The surface that the binder covers on HybE, a [NiFe]-hydrogenase assembly chaperone from Betaproteobacteria, is made of a strand face, one side of a helix and the neighboring loops. It mixes aromatic and aliphatic side chains with charged ones. The binder is a helical miniprotein of 69 residues.

Target sequence: MSQRLRKAALAPPPIHPAVPRLDDPTEFLAAHYEHIWQTRMRDLSFVNAELAVDVIGFTRHQGDWLGVVVTPWFINLFLVAGGGDLWGDIPAGERRYINLPCGALQFIADNDPDIGPYQYCPLIAPVSSVPDMATARQTALDAMAAVMTPLPPPPEVESVQPPTPKPAERDVSRRGFLRALSGRR

Starting binder: GMEEKIERARELAKILPTATFLIFAMDFLRRNFEGAEEYAKALKEQSEGMSPEQIFKELLIMVEDLQER

Predicted starting complex, target first:
């Protein structure tokens, strides 16, 4: 049973080369996901019916498109090819780290038969935790602001651990007699 | 029937992001088969690096196994 549940597929997932979009993808994405919402998703038990479709904050970064797509079943940061240097073609399902002002974020590649390839980073999972569209929209705006704000990594300092008060010292436990071993007594 | 549900799952695998399709597939197992929780968990664990189409193929294997119980 367990061994037979390994990854399927002998063939690697295909690469779907992107055709760069010169125009802001907001209206195209909104229409696409609204259609899916109305025709395919409304009766599924895991959707958050307090949410609707909205596409927020798309802007060019390094020549490609970054923005947030909100739906009743995901809230994701989206990367769409715009002819720039941030996008790279990779197989659907593959992951890669993309360097953004805030640091490296992991994106997952996917392909849609109508909009073509895109890459995404989930922002909220599960979406059931989001109470309403006002919250979803504010989260999307905050995410875009955070992504575009440099956030330096914490400095790597020498260990700032509490002093080790009693290792070798003192015998408290079954191994606590280690005093006996090193110090005796 | 089940054939119609499987065809719907196939079409959703073409349009849903991977993480969303995984949620759908796990829910599909849980809603259509008693005692499918270990199958849903196994699907989640082995889905790393899979496309929605690959997850769908695994879903089919699990559905076939569950139907034979």
């Amino acid at each position: 049973m367990s061994q037979r549940l390994r990854k399927a597929a002998l063939a690697p997932p295909p690469i779907h080369p992107a055709v760069p979009r010169l125009d802001d993808p907001t209206e195209f994405l909104a229409a696409h996901y609204e259609h899916i919402w109305q025709t395919r998703m409304r009766d599924l038990s895991f959707v958050n019916a307090e949410l609707a479709v909205d596409v927020i904050g798309f802007t060019r970064h390094q020549g490609d498109w970054l923005g947030v797509v909100v739906t009743p079943w995901f809230i994701n940061l989206f990367l769409v090819a715009g002819g720039g240097d941030l996008w790279g073609d990779i197989p659907a399902g593959e992951r890669r780290y993309i360097n953004l002002p805030c640091g490296a974020l992991q994106f997952i590649a996917d392909n849609d038969p109508d909009i073509g390839p895109y890459q995404y980073c989930p922002l909220i999972a599960p979406v059931s935790s989001v109470p309403d569209m006002a919250t979803a929209r504010q989260t999307a705006l905050d995410a875009m602001a955070a992504v575009m704000t440099p956030l330096p990594p914490p400095p790597e300092v020498e260990s700032v651990q509490p002093p080790t008060p009693k290792p070798a010292e003192r015998d408290v436990s079954r191994r606590g007699f280690l005093r006996a071993l090193s110090g005796r007594r | 029937g089940m054939e119609e549900k499987i065809e719907r799952a196939r079409e959703l695998a073409k349009i849903l992001p991977t993480a969303t399709f995984l949620i759908f597939a796990m829910d599909f197992l849980r809603r259509n088969f008693e005692g499918a929780e270990e199958y849903a968990k196994a699907l989640k664990e082995q889905s790393e690096g899979m496309s929605p189409e690959q997850i769908f193929k695994e879903l089919l294997i699990m559905v076939e196994d569950l139907q034979e119980r």

Every structure and every verdict on binding here comes from computation, and none from experiment.

At the start, the binder's first helix meets target R40 and D43, the loop after it lies on target M41 and F74, and its second helix runs from target D110 and Y120 across to W73, L44, S45 and F46. Each variant is built on, and compared with, the working design, meaning the best one so far. Substitutions always refer to the binder.

I15V/T20F is expected to hurt binding badly. In the starting design, binder I15 in the first helix rests on target R40, and T20 in the second helix on target W73. The variant has no reliable pose. Valine shortens one contact while phenylalanine may crowd the other, but this pair cannot tell those effects apart.

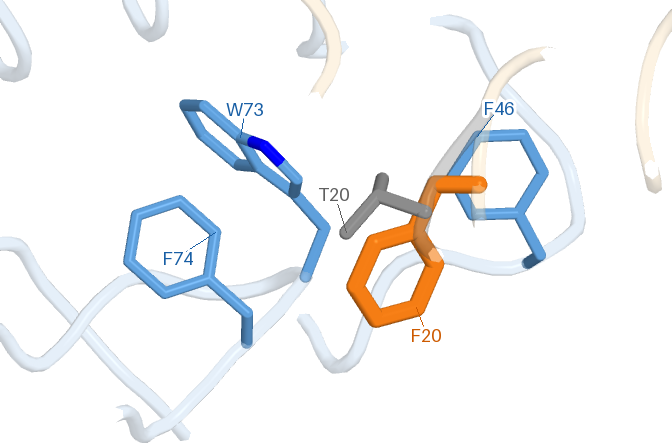
T20F beside target F46, W73 and F74, with the old side chain gray, the new one orange and the target's residues blue. The close-ups each come from a single predicted structure, whose polar contacts are dashed; the discussion ignores those that don't recur across predictions.

F24W is also expected to hurt. Binder F24, in the second helix, lies against target L44 and F46, a hydrophobic patch well suited to a phenyl ring. With tryptophan the complex cannot be placed confidently, which suggests that the larger indole fits this patch poorly.

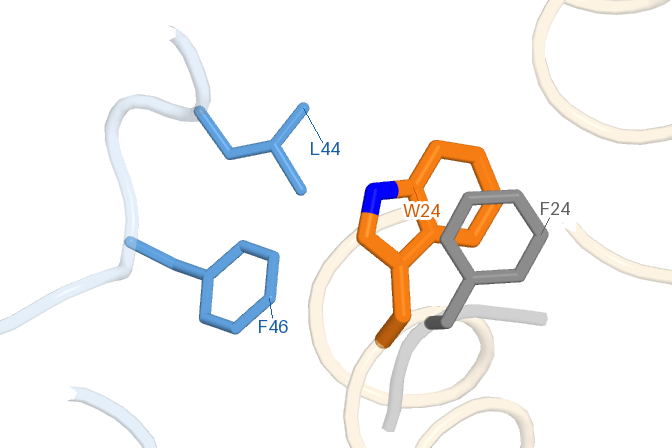
F24W with target L44 and F46.

For I15N/R31W/A42E/E58K, the prediction is weaker binding. Binder I15 had touched target R40, and R31 target S45, while A42 in the third helix made no lasting contact and E58 in the fourth only grazed target L5 and K7. No dependable pose emerges. Replacing a nonpolar contact with asparagine is one plausible cost among several.

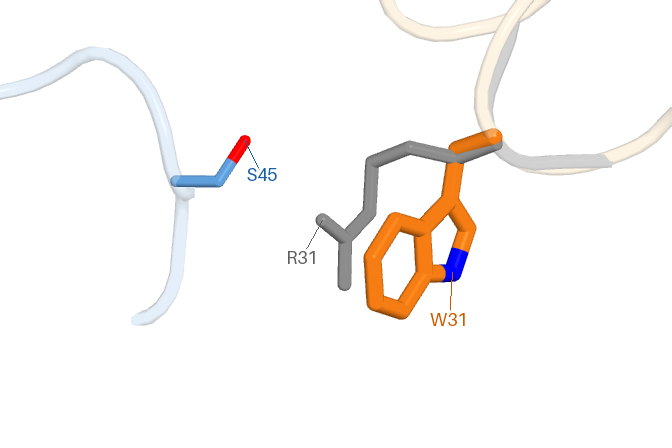
R31W near target S45, with the variant laid onto the earlier design's pose.

T18S is expected to make little difference. At the start of the second helix, binder T18 forms a backbone hydrogen bond to target D110. Serine keeps the hydroxyl, drops the methyl group and bonds to target Y120 instead. Binder T20 gains a hydrogen bond to the backbone of target W73 and binder P52 reaches target D110, but binder D27 loses its packing on target F46. The starting design is retained.

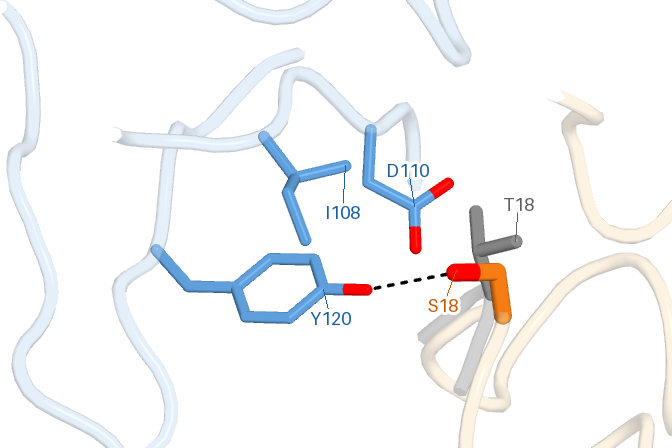
T18S with target I108, D110 and Y120.

L16F is expected to hurt. Binder L16 sits in the loop between the first two helices, against target M41. Phenylalanine is also hydrophobic, yet it yields no trustworthy pose, so shape probably matters here: a flat, rigid ring may not settle where branched leucine does.

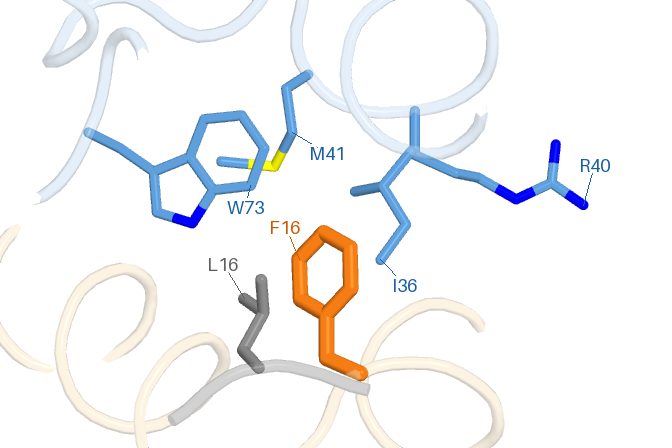
L16F among target I36, R40, M41 and W73.

A19E/F21M is expected to help greatly. Binder A19, in the second helix, offered a backbone hydrogen bond to target Y120. The longer glutamate brushes target R95, I108, Y120, P122 and A125, while position 21 has no steady target contact before or after. These light contacts do not explain so large a gain, although later models show E19 in a salt bridge with target R95. Methionine could act through the binder's own packing, and neither substitution can be credited alone. Both enter the working design.

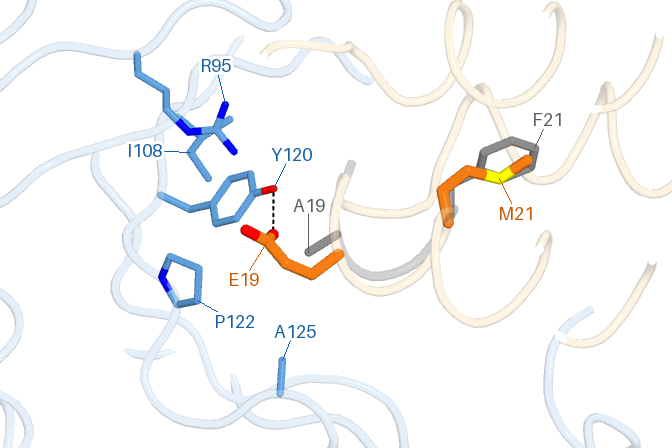
A19E/F21M with target R95, I108, Y120, P122 and A125.

T18S/I23T/K57E/E58V improves predicted binding further. Binder T18 now has a backbone hydrogen bond to target Y120, and serine keeps it while adding a backbone bond to target D110 and a side-chain bond to Y120. Binder T23 stays on target F46 but gives up isoleucine's contact with target P126. In the fourth helix, position 57 remains clear of the target, and position 58 goes from skimming target R6 and A8 to skimming A9. The added hydrogen bonds may contribute, but T18S alone was neutral earlier, so the gain belongs to the set. All four are carried forward.

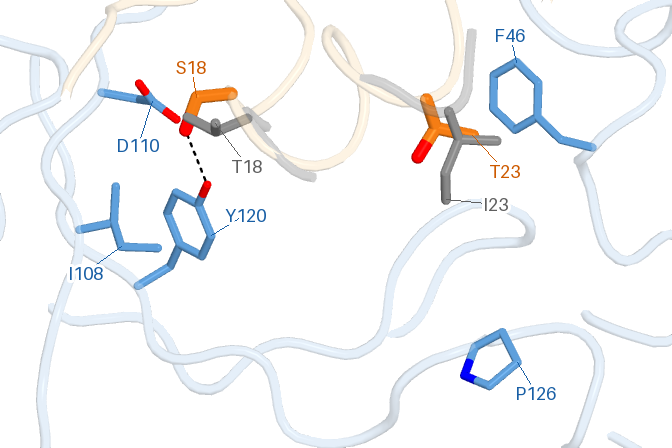
T18S and I23T with target F46, I108, D110, Y120 and P126.

R8K/P17I/E19W/G49N is expected to hurt severely, and leaves no reliable pose. In the working design, binder R8 pairs with target D43 and bonds to the backbone of target R40, and binder P17 lies on target F74 and Y120. Binder E19 pairs with target R95 and touches I108 and Y120, while the loop residue G49 grazes target A92, G93 and E94. Lysine lacks arginine's broad hydrogen-bonding group, and tryptophan replaces a charge with bulk, but any of the four could be responsible.

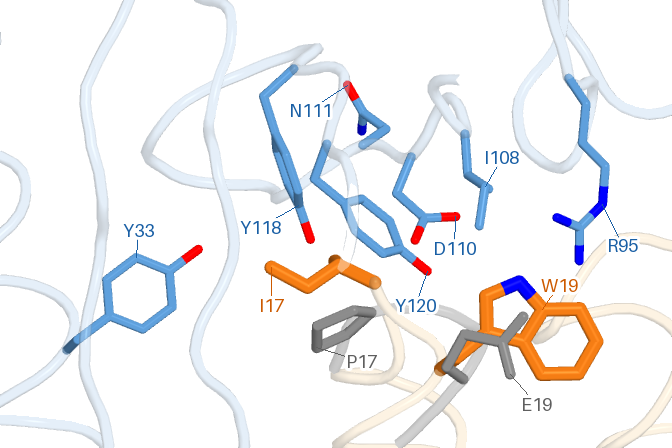
E19W and P17I, laid onto the earlier design's pose, with target Y33, R95, I108, D110, N111, Y118 and Y120.

L12Y lowers predicted binding. Binder L12, in the first helix, only brushes target R40, M41 and L44. Tyrosine packs against all of them and bonds to the backbone of R40, and binder E19 gains contact with target P122. However, binder R8 loses its own bond to that backbone, I15 leaves target P113, and E19 loses its salt bridge with target R95. The larger ring seems to win local contacts by disturbing others.

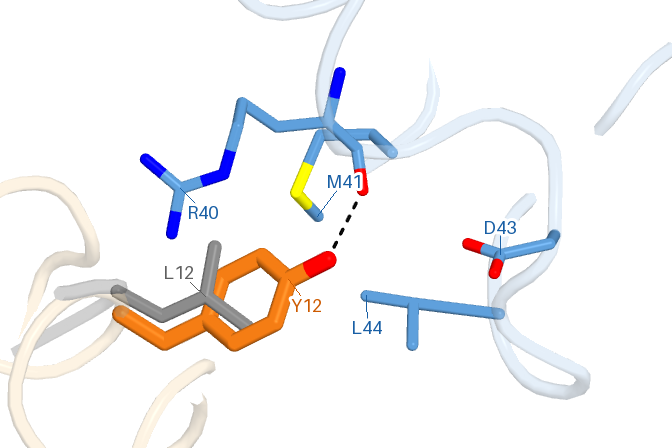
L12Y with target R40, M41, D43 and L44.

A large loss of binding is expected from P17Y. Binder P17, in the loop just before the second helix, fits against target F74 and Y120. An aromatic ring might seem a natural partner for these, but the variant cannot be placed with confidence. Tyrosine may be too bulky for the space between them.

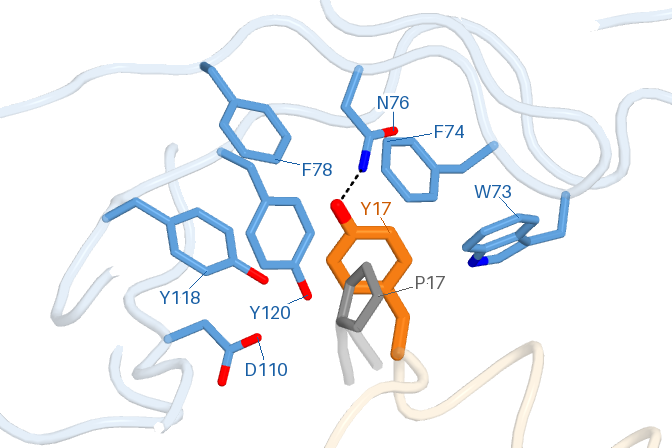
P17Y among target W73, F74, N76, F78, D110, Y118 and Y120.

P17E is expected to help. Glutamate keeps proline's contacts with target F74 and Y120 and extends to target D110 and Y118, while binder E48 gains packing on target R95. The new contacts at position 17 are packing, with no salt bridge, so the likely advantage is a slender, flexible side chain that can lie along the rings. P17E joins the working design.

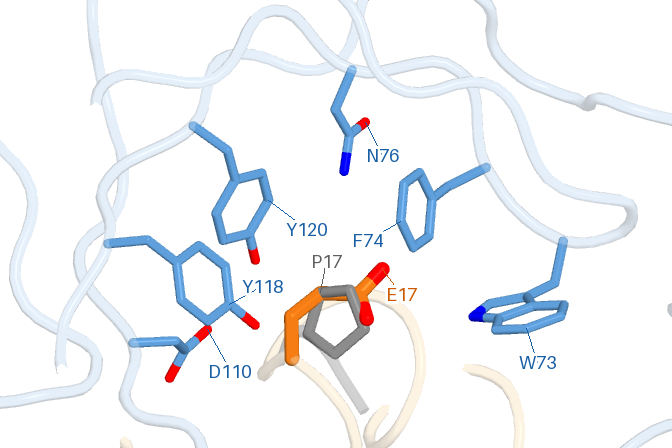
P17E with target W73, F74, N76, D110, Y118 and Y120.

T20F, now on its own, is expected to hurt badly. Binder T20 nestles against target F46 and W73, and phenylalanine leaves no credible pose. Threonine probably fills a shallow space that cannot take another ring. This substitution may well have been enough to account for the result of I15V/T20F.

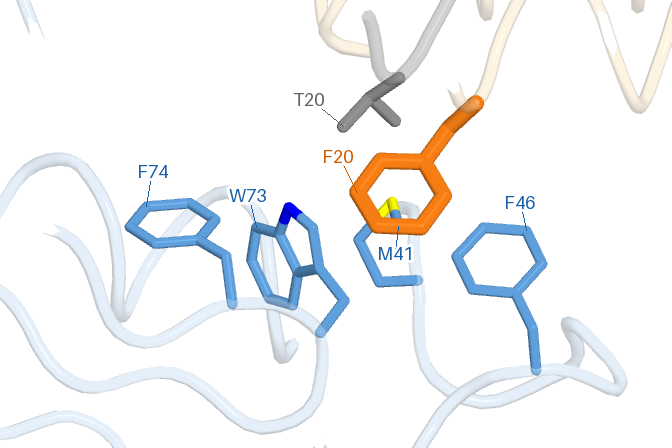
T20F with target M41, F46, W73 and F74.

With E11A/F24W, predicted binding falls sharply. Binder E11, in the first helix, only grazes target R40, whereas F24 still lies on target L44 and F46. Again the pose is unresolved. Tryptophan was already unfavorable alone, and losing an acid near R40 may add to the cost, though the surrounding design has changed too.

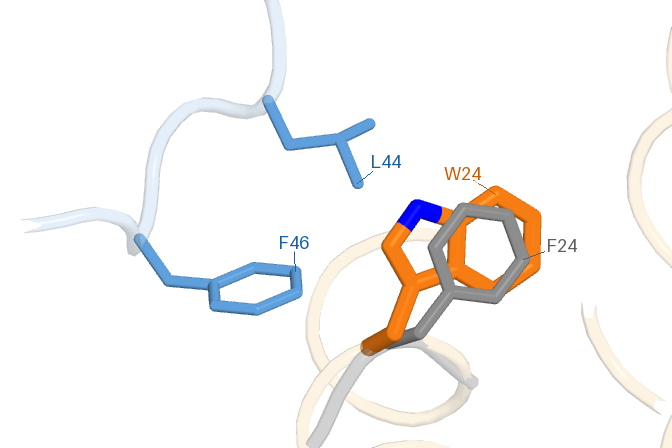
F24W with target L44 and F46, the variant laid onto the earlier design's pose.

E57Q is expected neither to help nor to hurt. Binder E57 has no steady target contact, while the uncharged glutamine touches target L10. Binder V58 also reaches that leucine, and binder Y39 and M62 meet target L5. These contacts near the target's N terminus apparently add little, and E57 stays.

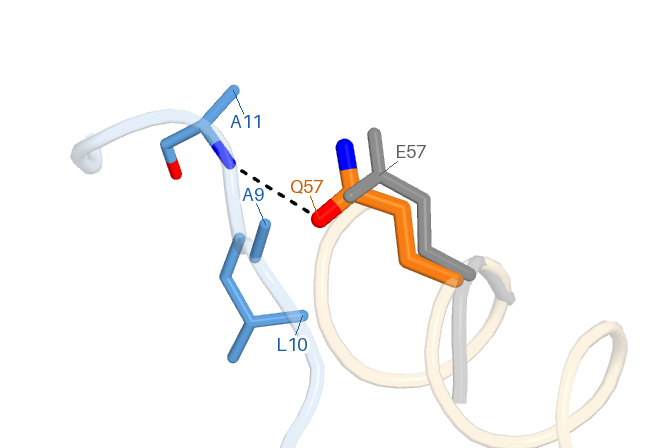
E57Q near target A9, L10 and A11.

S51V is expected to hurt. Binder S51, in the loop before the fourth helix, touches target A92, and valine does the same. Nearby, however, binder E48 loses its packing on target R95 and binder P52 leaves target D110. A branched side chain without a hydroxyl may reshape the loop that positions both.

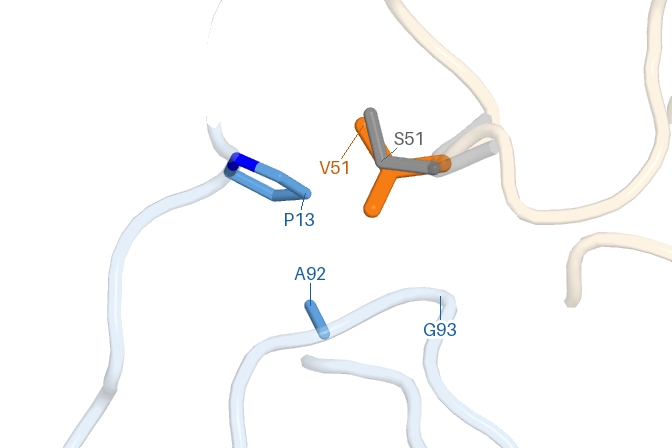
S51V with target P13, A92 and G93.

E17Y/E48A is expected to hurt a great deal. Of binder E17's contacts with target F74, D110, Y118 and Y120, tyrosine keeps only Y120. Alanine removes binder E48's packing and salt bridge with target R95. The pose shifts, binder S18 loses its hydrogen bonds to target D110, and binder E19 leaves target I108. This agrees with the earlier result for tyrosine at position 17, though the lost salt bridge may share the blame.

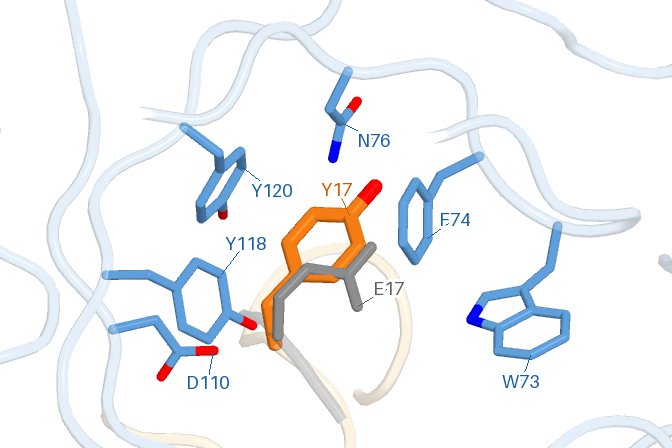
E17Y with target W73, F74, N76, D110, Y118 and Y120.

E38R/Y39F/E45D/Q46L leaves predicted binding about where it was. All four lie in the binder's third helix, where only Q46 grazed the target, at L5, and none of the replacements makes a steady contact. Binder I61 gains target R4 while binder L12 loses target R40. These positions seem tolerant because they lie outside the main interface. The working design is unchanged.

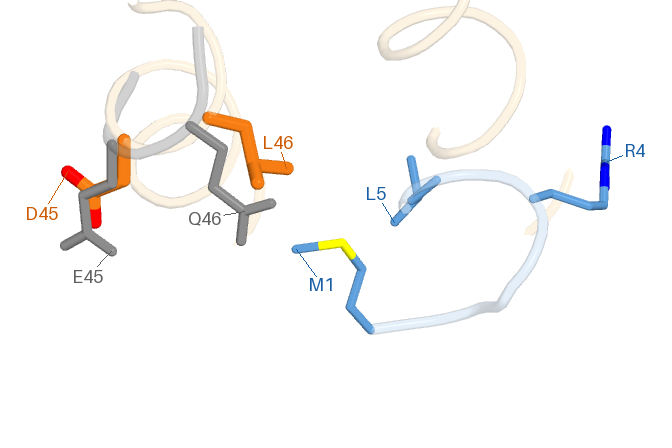
Q46L and E45D with target M1, R4 and L5.

No clear change is expected from E17P/E19L. Proline returns to target F74 and Y120, giving up glutamate's contacts with D110 and Y118. Binder L19 cannot pair with target R95, but it keeps the backbone bond to target Y120, packs on I108 and Y120, and adds P122. Since proline alone was less favorable than glutamate at position 17, leucine's packing may be compensating, and the salt bridge at position 19 appears replaceable. The working design keeps both glutamates.

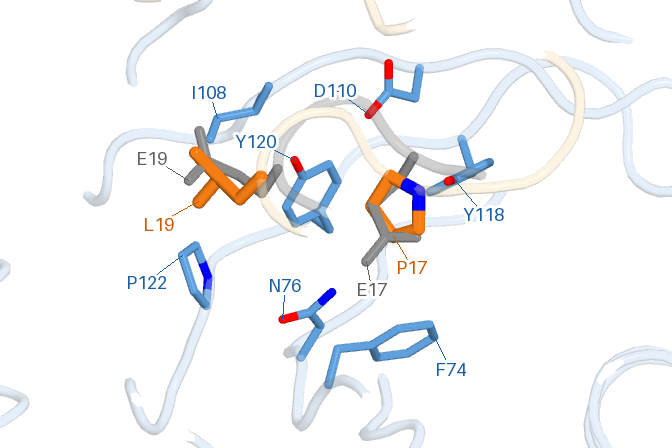
E17P/E19L with target F74, N76, I108, D110, Y118, Y120 and P122.

The best design overall carries P17E/T18S/A19E/F21M/I23T/K57E/E58V. It is predicted to bind far better than the start, and its interface is modelled with confidence.

Final binder: GMEEKIERARELAKILESETMLTFAMDFLRRNFEGAEEYAKALKEQSEGMSPEQIFEVLLIMVEDLQER

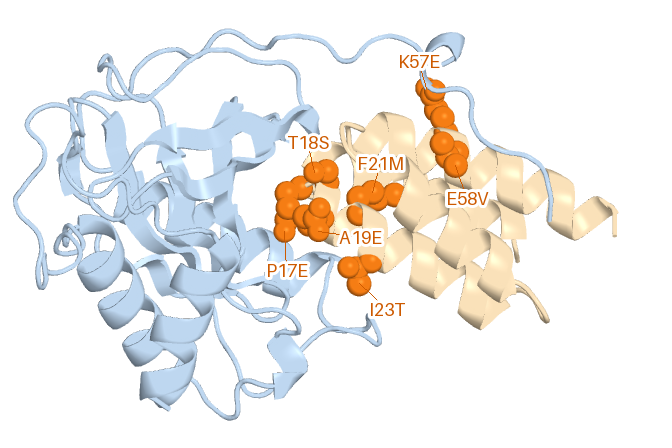
The whole final complex, with the target pale blue, the binder pale orange and the side chains that differ from the start as orange spheres.

The predictions favor an interface centered on binder positions 17 to 20. Position 17 is best served by a slender glutamate lying along target F74, Y118 and Y120. Position 18 takes a small hydroxyl side chain, serine or threonine, near target D110 and Y120. Position 19 suits a medium-length side chain over target I108 and Y120, either glutamate pairing with R95 or, with proline at 17, leucine reaching P122. Position 20 should stay small, like threonine, against target F46 and W73.

Around this center, the favored design keeps binder L16 on target M41, F24 on target L44 and F46, and D27 bonded to target S45. Binder R8 and E48 supply complementary charges for target D43 and R95, and I15 packs on target R40, although these three were never changed singly. Serine is preferred to valine at position 51, while position 57 and the tested sites in the third helix allow more freedom. Above all, the predictions argue against adding aromatic bulk to this already aromatic surface: tyrosine at 12 or 17, phenylalanine at 16 or 20, and tryptophan at 24 are each expected to hurt.